User: The target is a DUF3848 domain-containing protein from Oscillospiraceae, possibly a single domain of it, and my binder is an antibody Fv. What is the site like?

Target: MLVKAEVVKKADELNRIAAKLLPLPEGLTQAEQLLYKSLCIVYREFRAGQIDKKQALDEKKELYRAYINGAYALDLWQTYGEYAKVFQKCQYEIHHDGCEVCKRLNDILCGMGRGKANETH

Starting design: VH: QITLKESGPTLVKPTQTLTLTCTFSGFSLNTFLSAESWIRQPPGKALEWLASISSDNDKDYNPSLKSRLTVTKDTSKNQVVLTMTNMDPVDTATYYCARVESYTIAYWGQGTLVTVSS VL: DIQMTQSPSSLSTSVGDRVTITCRASQDVFFFLAWYQQKPGKAPKLLIYDIDNLKSGVASRFSGSGSGTDFTFTISSLQPEDVATYFCQQSKLPPWTFGQGTKLEIK

Folding the sequences together gives this model.
């Protein structure tokens, strides 16, 4: 799967605004708002010295992945009209340990399709 | 075992249309977050991405070549086909098919050299 | 289009030496950066994806680092079988673009 340009450009736009901790832009979808607010958390933690640069980049990477995968899954669902077919939870199981942001995004995007889906990942 | 095999002509005359087929085994063309791509490498030069087709049949083309390229797939045959029109000697290259997983080229075919000359 | 520029274009060194290859993107590619090995007469092979993640089955002497626009590929101790061309690739924005490659040889 190629990354859709419009999706990654939106993520970059939100990242630039979040890096400055600017107010939430108007007209964002719920997924875009979640990405923005999550990015702000990463930037605040980094500026406060609670995480280092590598950890901040790793967390942003997981936020981008969750956002991009969610956008693709939603687009497929809308095209075929079958929500369950486009969510393949195995794509979200390739998360790094202890990533709470990825867990929250999975819960929003995938729903409760697996008995262990709300565990660590 | 995931395998990819390119097939098609090795010699094409200028202005002719090139048709290359990639045959896959060891995976389904319908896998979520997957795609198949065509990449070429002119002798001694950098790799150039040509086209991709995703599991949902969404297609992407290199803008510099878009008017000359068509990519299609046949899931019943596990095949992806590249068509490139109006071939020119500068298009002489090794053509690779590739499988994309998680936004990265994970597997490459062996490649086929296509020579364009009179 | 995002241009990927590698340095050096070629490198000759001894077995056991540390090898460093750099890749610079003309604009921010974030983590959408991979490294490939192409041995003479063969297809490319993925070594590293997402900047620093080793593909399964790839030797631990290979590593990657960097962020944004500046990336580094390292072989900690060069082996005879590492004679190849190495190149970076960005997959953030189409067209997907590759570095021109670095040809690695053993003295």
């Amino acid at each position: 799967m190629l990354v859709k340009a419009e999706v990654v450009k939106k993520a970059d736009e939100l990242n630039r605004i979040a890096a400055k901790l600017l107010p939430l832009p108007e007209g964002l979808t719920q997924a875009e708002q979640l990405l923005y607010k999550s990015l702000c958390i990463v930037y605040r933690e980094f500026r406060a010295g609670q995480i280092d640069k590598k950890q901040a980049l790793d967390e942003k990477k997981e936020l981008y992945r969750a956002y991009i995968n969610g956008a693709y899954a939603l687009d497929l669902w809308q095209t075929y009209g079958e929500y369950a077919k486009v969510f393949q939870k195995c794509q979200y199981e390739i998360h790094h340990d202890g990533c709470e942001v990825c867990k929250r995004l999975n819960d929003i995007l995938c729903g409760m399709g697996r008995g262990k889906a709300n565990e660590t990942h | 075992q995931i395998t990819l095999k390119e097939s098609g002509p090795t010699l094409v005359k200028p202005t002719q249309t090139l048709t290359l087929t990639c045959t896959f085994s060891g995976f389904s063309l319908n896998t979520f977050l997957s795609a198949e791509s065509w990449i070429r490498q002119p002798p001694g030069k950098a790799l150039e991405w040509l086209a991709s087709i995703s599991s949902d049949n969404d297609k992407d083309y290199n803008p510099s070549l878009k008017s000359r390229l068509t990519v299609t797939k046949d899931t019943s045959k596990n095949q992806v086909v590249l068509t490139m029109t109006n071939m020119d000697p500068v298009d002489t290259a090794t053509y690779y098919c590739a499988r994309v997983e998680s936004y990265t080229i994970a597997y490459w075919g062996q490649g086929t050299l296509v020579t364009v000359s009179s | 289009d995002i241009q990927m520029t590698q340095s050096p274009s070629s490198l000759s060194t001894s077995v056991g030496d540390r090898v460093t290859i750099t890749c610079r993107a003309s604009q921010d590619v974030f983590f959408f950066l991979a490294w490939y090995q192409q041995k003479p007469g063969k297809a490319p092979k993925l070594l590293i994806y997402d900047i620093d993640n080793l593909k399964s089955g790839v030797a631990s002497r290979f590593s990657g680092s960097g962020s944004g626009t500046d990336f580094t590929f390292t072989i900690s101790s060069l082996q005879p079988e590492d004679v190849a061309t190495y190149f970076c690739q960005q997959s953030k924005l189409p067209p997907w673009t590759f570095g021109q490659g670095t040809k690695l040889e053993i003295k």

Expert: It spans the N-terminal residues Met1 to Lys4 and helical surfaces from Ala5 to Asp12 and Lys54 to Thr79, mixing hydrophobic and charged side chains. Binder residues carry H: or L: for the heavy or light chain, target residues have no prefix, and numbering is sequential along each chain. All structures and outcomes here are computed, not measured.

User: Determine whether binding rises after L:F32Y.

Expert: No, predicted binding falls sharply. In CDR-L1, L:Phe32 rests against Val3, Val8 and Ile68. The mutant cannot be placed reliably, but its added hydroxyl probably suits this hydrophobic patch poorly.

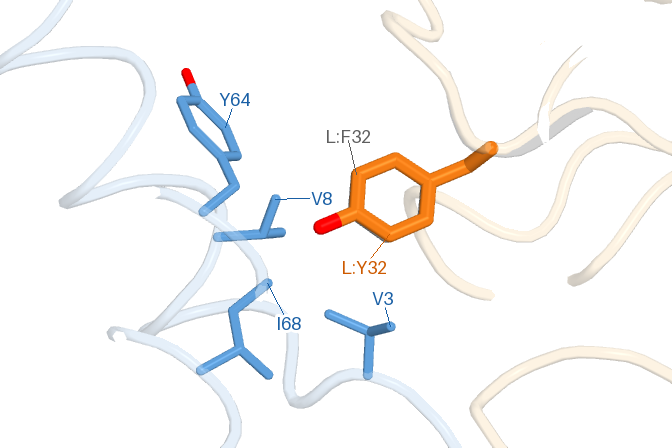
L:F32Y overlaid on the earlier pose, with the old side chain gray, the new one orange, and target Val3, Val8, Tyr64 and Ile68 blue. Throughout, dashed lines are the polar contacts of just the one model drawn; some don't hold up in repeat predictions, and the text doesn't count them.

User: How's binding affected by H:Y103V?

Expert: Very negatively, in the prediction. H:Tyr103 in CDR-H3 contacts Met1, Leu2, Val3 and Ile68 and hydrogen-bonds to Asn69. Valine has neither that reach nor a hydroxyl, which may be why no dependable pose emerges.

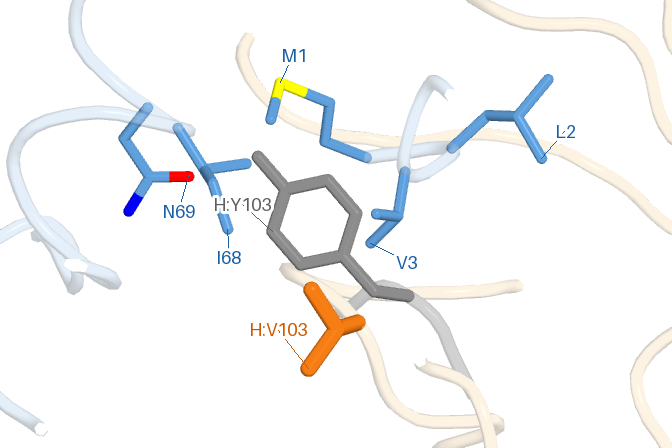
H:Y103V with target Met1, Leu2, Val3, Ile68 and Asn69.

User: True or false: H:D60Y would boost affinity for the target.

Expert: True, predicted affinity goes up. Both side chains at this CDR-H2 position touch Leu2, but an aromatic ring plausibly suits leucine better than a carboxylate does. H:Ala35 also replaces H:Ser52 against Leu2, and H:Ser55 loses its hydrogen bond to Tyr72. The mutation is carried forward.

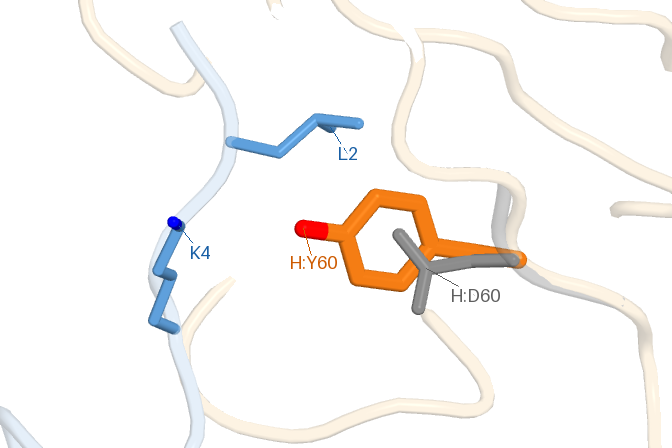
H:D60Y with target Leu2 and Lys4, the old binder overlaid on the new pose.

User: Would ordering H:S34V with H:N57G give me a better binder than I have now?

Expert: No, an equivalent one is predicted. Serine and valine alike only graze Met1 from CDR-H1, and neither asparagine nor glycine at the CDR-H2 position holds a lasting target contact. Neither mutation is kept.

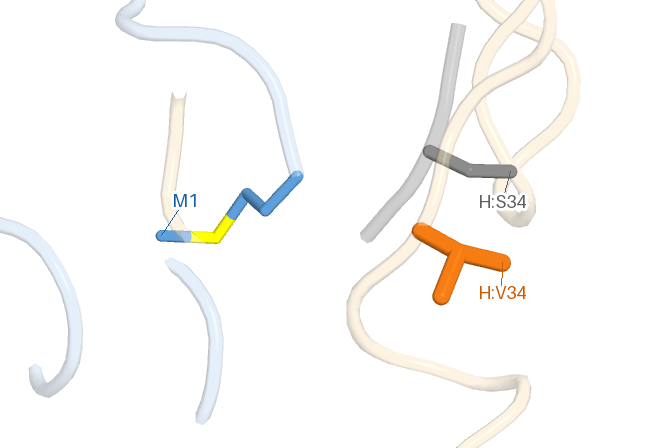
H:S34V with target Met1.

User: Were the binder to carry H:S54D, how would it fare against the best design so far?

Expert: Likely on par with it. H:Ser54 in CDR-H2 has no stable partner, whereas aspartate forms a salt bridge with Lys4, which also gains a hydrogen bond from H:Tyr60. The cost of stripping water from the charges may cancel the benefit. The serine stays.

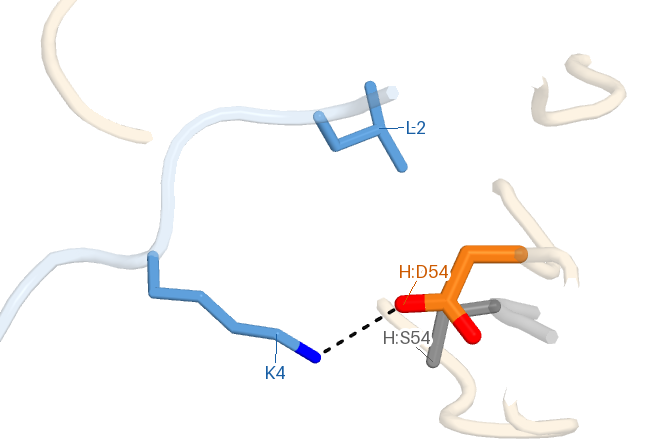
H:S54D with target Leu2 and Lys4.

User: Determine whether binding rises after H:N57G with H:Y60D.

Expert: No, it is predicted to fall, so both are dropped. H:Gly57 brushes Arg114 and Gly115, where asparagine makes no steady contact. H:Asp60 still meets Leu2, joined by H:Ser52, while L:Asp52 loses a salt bridge to Lys61. Losing the ring is the likelier cause, since this reverses the earlier gain.

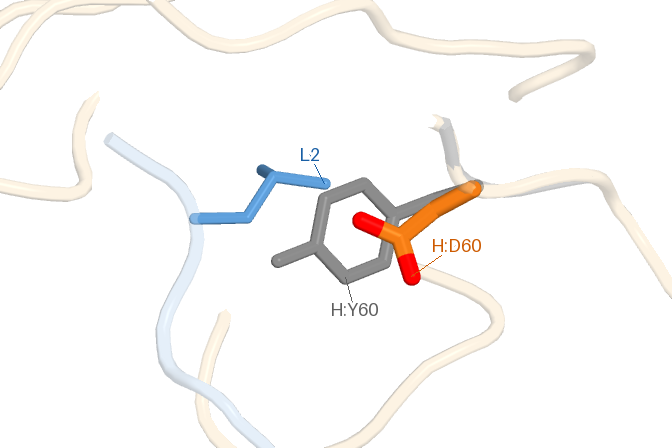
H:Y60D with target Leu2, the old binder overlaid on the new pose.

User: How's binding affected by H:T31I with L:F31V?

Expert: Negatively, as modelled. Neither H:Thr31 nor its replacement engages the target. L:Phe31 in CDR-L1 lies across Lys61, Tyr64 and Arg65, whereas valine reaches only Lys61. The pose shifts, and H:Ser55 regains its bond to Tyr72. The lost packing probably explains the decline, though the mutations are not tested separately.

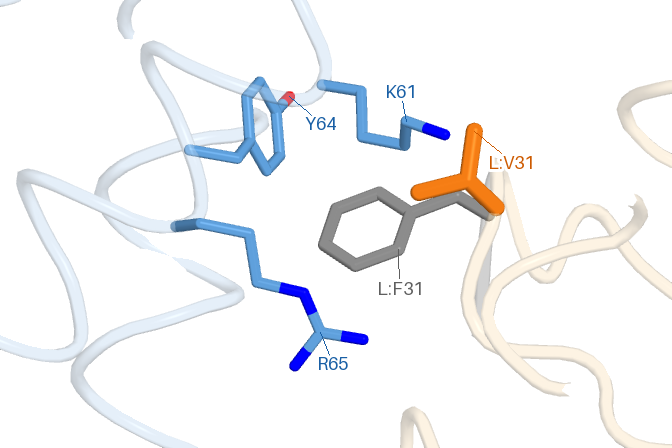
L:F31V with target Lys61, Tyr64 and Arg65.

User: True or false: L:F31W with L:L93M would boost affinity.

Expert: False; computed affinity drops steeply, leaving no trustworthy pose. Tryptophan may be too bulky for phenylalanine's place against Lys61, Tyr64 and Arg65, or methionine may disturb the fit of L:Leu93, in CDR-L3, against Ala5 and Lys9. Either or both could be responsible.

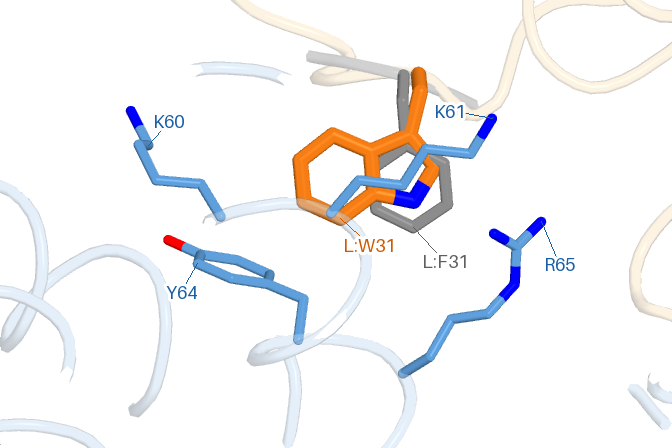
L:F31W with target Lys60, Lys61, Tyr64 and Arg65.

User: Would ordering H:D56Y give me a better binder?

Expert: No, it is expected to be equivalent. In the best design so far, H:Asp56 in CDR-H2 forms a salt bridge with Lys4. Tyrosine exchanges that for contact with Leu76, apparently an even trade, and is not adopted.

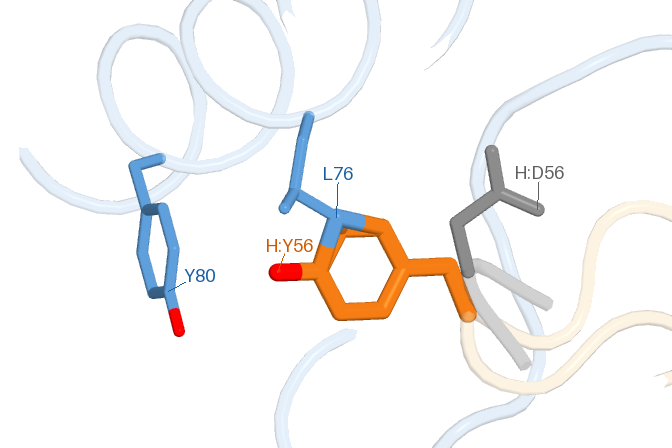
H:D56Y with target Leu76 and Tyr80, the old binder overlaid on the new pose.

User: Were the binder to carry L:K92D, how would it fare?

Expert: Likely far worse than the best design so far. L:Lys92 in CDR-L3 leans on Val8 and forms a salt bridge with Asp12. The mutant's placement is uncertain, but aspartate would shorten the side chain and presumably turn attraction into repulsion.

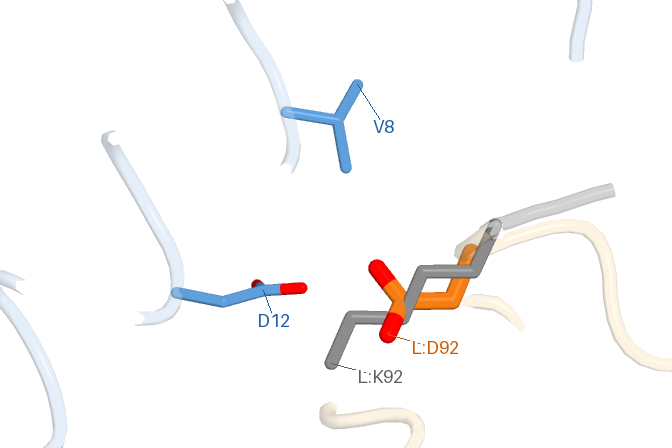
L:K92D with target Val8 and Asp12.

User: Determine whether binding rises after L:L93E.

Expert: No, modelled binding falls. L:Leu93 sits against Ala5 and Lys9, while glutamate keeps no steady contact and the pose moves. Despite the charge on Lys9, this spot seems to reward nonpolar packing.

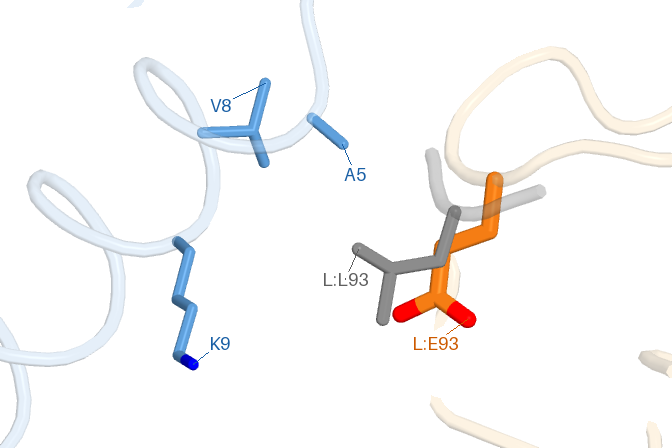
L:L93E with target Ala5, Val8 and Lys9.

User: How's binding affected by H:S34G with L:F31H?

Expert: Very negatively, by prediction, with no convincing pose. H:Ser34 hardly reaches Met1, though glycine could loosen its loop. Histidine is smaller and more polar than L:Phe31 and may cover Lys61, Tyr64 and Arg65 less well. The two effects cannot be separated here.

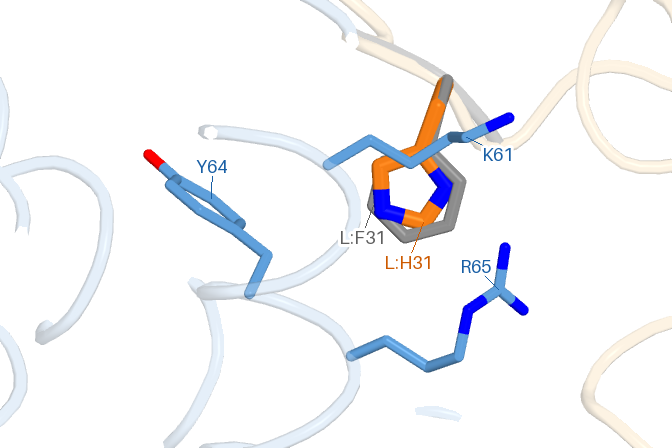
L:F31H overlaid on the earlier pose, with target Lys61, Tyr64 and Arg65.

User: True or false: H:S54D with H:D56N would boost affinity.

Expert: True, computed affinity goes up. Unlike the unengaged serine, H:Asp54 lies against Tyr72. H:Asn56 gives up aspartate's salt bridge with Lys4, but contacts Tyr72 and Leu76, makes a backbone hydrogen bond with Tyr72 and hydrogen-bonds to Asp75. H:Ser55 also bonds to Tyr72, although H:Asp58 comes near the like-charged Asp75.

Since H:S54D alone makes little difference, the gain probably comes from asparagine or from the pairing: a neutral amide can approach Asp75 without being repelled. Both mutations are carried forward.

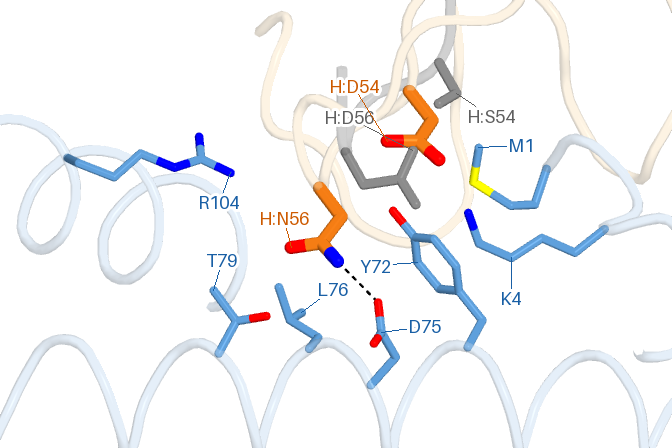
H:S54D and H:D56N with target residues including Lys4, Tyr72, Asp75 and Leu76.

User: Would ordering H:S28V with L:D50R give me a better binder?

Expert: No, a far worse one is predicted, without a reliable pose. H:Ser28 in CDR-H1 has no regular target contact, but L:Asp50 in CDR-L2 forms a salt bridge with Arg65. Setting arginine against arginine is the likelier problem, though it is not isolated.

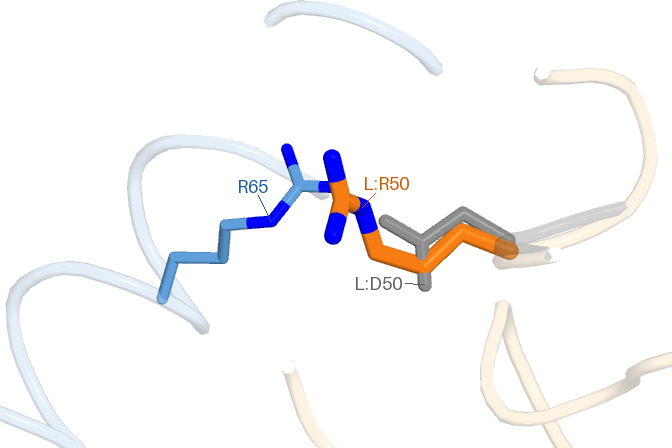
L:D50R overlaid on the earlier pose, with target Arg65.

User: Were the binder to carry L:L93Y and L:P94V, how would it fare?

Expert: Likely better than the best design so far, so both are kept. L:Tyr93 covers Ala5, Val8 and Lys9, as leucine does in that design. L:Pro94 touches Ala5, whereas valine only skims Leu2.

The heavy chain also resettles. H:Ser34 gains a backbone hydrogen bond with Met1 as H:Tyr103 loses one, H:Ala35 moves from Leu2 to Met1, and H:Ser52 meets Leu2 as H:Val100 leaves it. A broader ring or a loop freed from proline might help, but the contacts do not settle which.

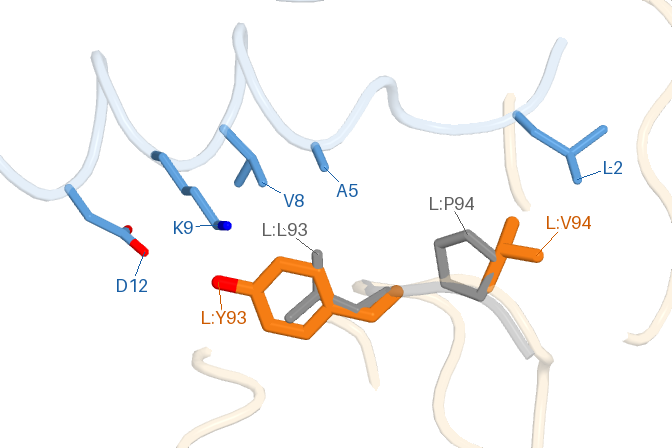
L:L93Y and L:P94V with target Leu2, Ala5, Val8, Lys9 and Asp12, the old binder overlaid on the new pose.

User: Which design is best overall?

Expert: The one carrying H:S54D, H:D56N, H:D60Y, L:L93Y and L:P94V. It is predicted to bind far better than the start, with a confidently modelled interface.

Final design: VH: QITLKESGPTLVKPTQTLTLTCTFSGFSLNTFLSAESWIRQPPGKALEWLASIDSNNDKYYNPSLKSRLTVTKDTSKNQVVLTMTNMDPVDTATYYCARVESYTIAYWGQGTLVTVSS VL: DIQMTQSPSSLSTSVGDRVTITCRASQDVFFFLAWYQQKPGKAPKLLIYDIDNLKSGVASRFSGSGSGTDFTFTISSLQPEDVATYFCQQSKYVPWTFGQGTKLEIK

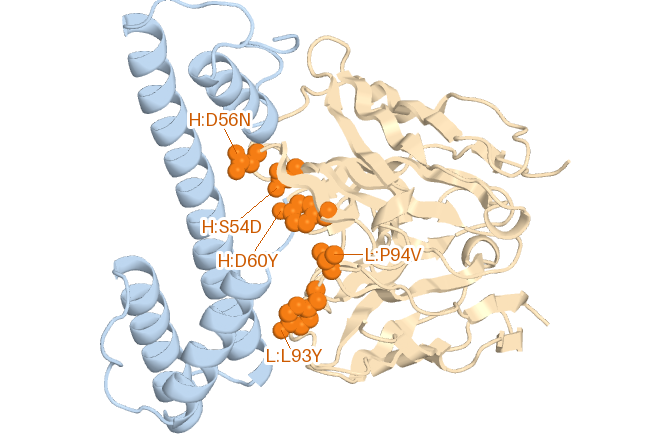
The whole final complex, with the target pale blue, the binder pale orange and side chains that differ from the start as orange spheres.

User: What does this target want from a binder?

Expert: The predictions favor aromatic side chains around its N-terminus and helices: H:Tyr60 on Leu2, H:Tyr103 on Val3, and L:Phe32 among Val3, Val8 and Ile68. Paired mutations also suggest keeping L:Phe31 against Lys61 and Tyr64, and placing L:Tyr93, accompanied by L:Val94, along Ala5, Val8 and Lys9.

Among polar contacts, they favor complementary charges, with L:Lys92 facing Asp12 and probably L:Asp50 facing Arg65, and neutral H:Asn56 together with H:Asp54 beside Tyr72.

They argue against reversing those complementary charges, adding a hydroxyl to L:Phe32, shrinking H:Tyr103 to valine or putting glutamate at light-chain position 93. An added salt bridge to Lys4 brings no predicted gain by itself.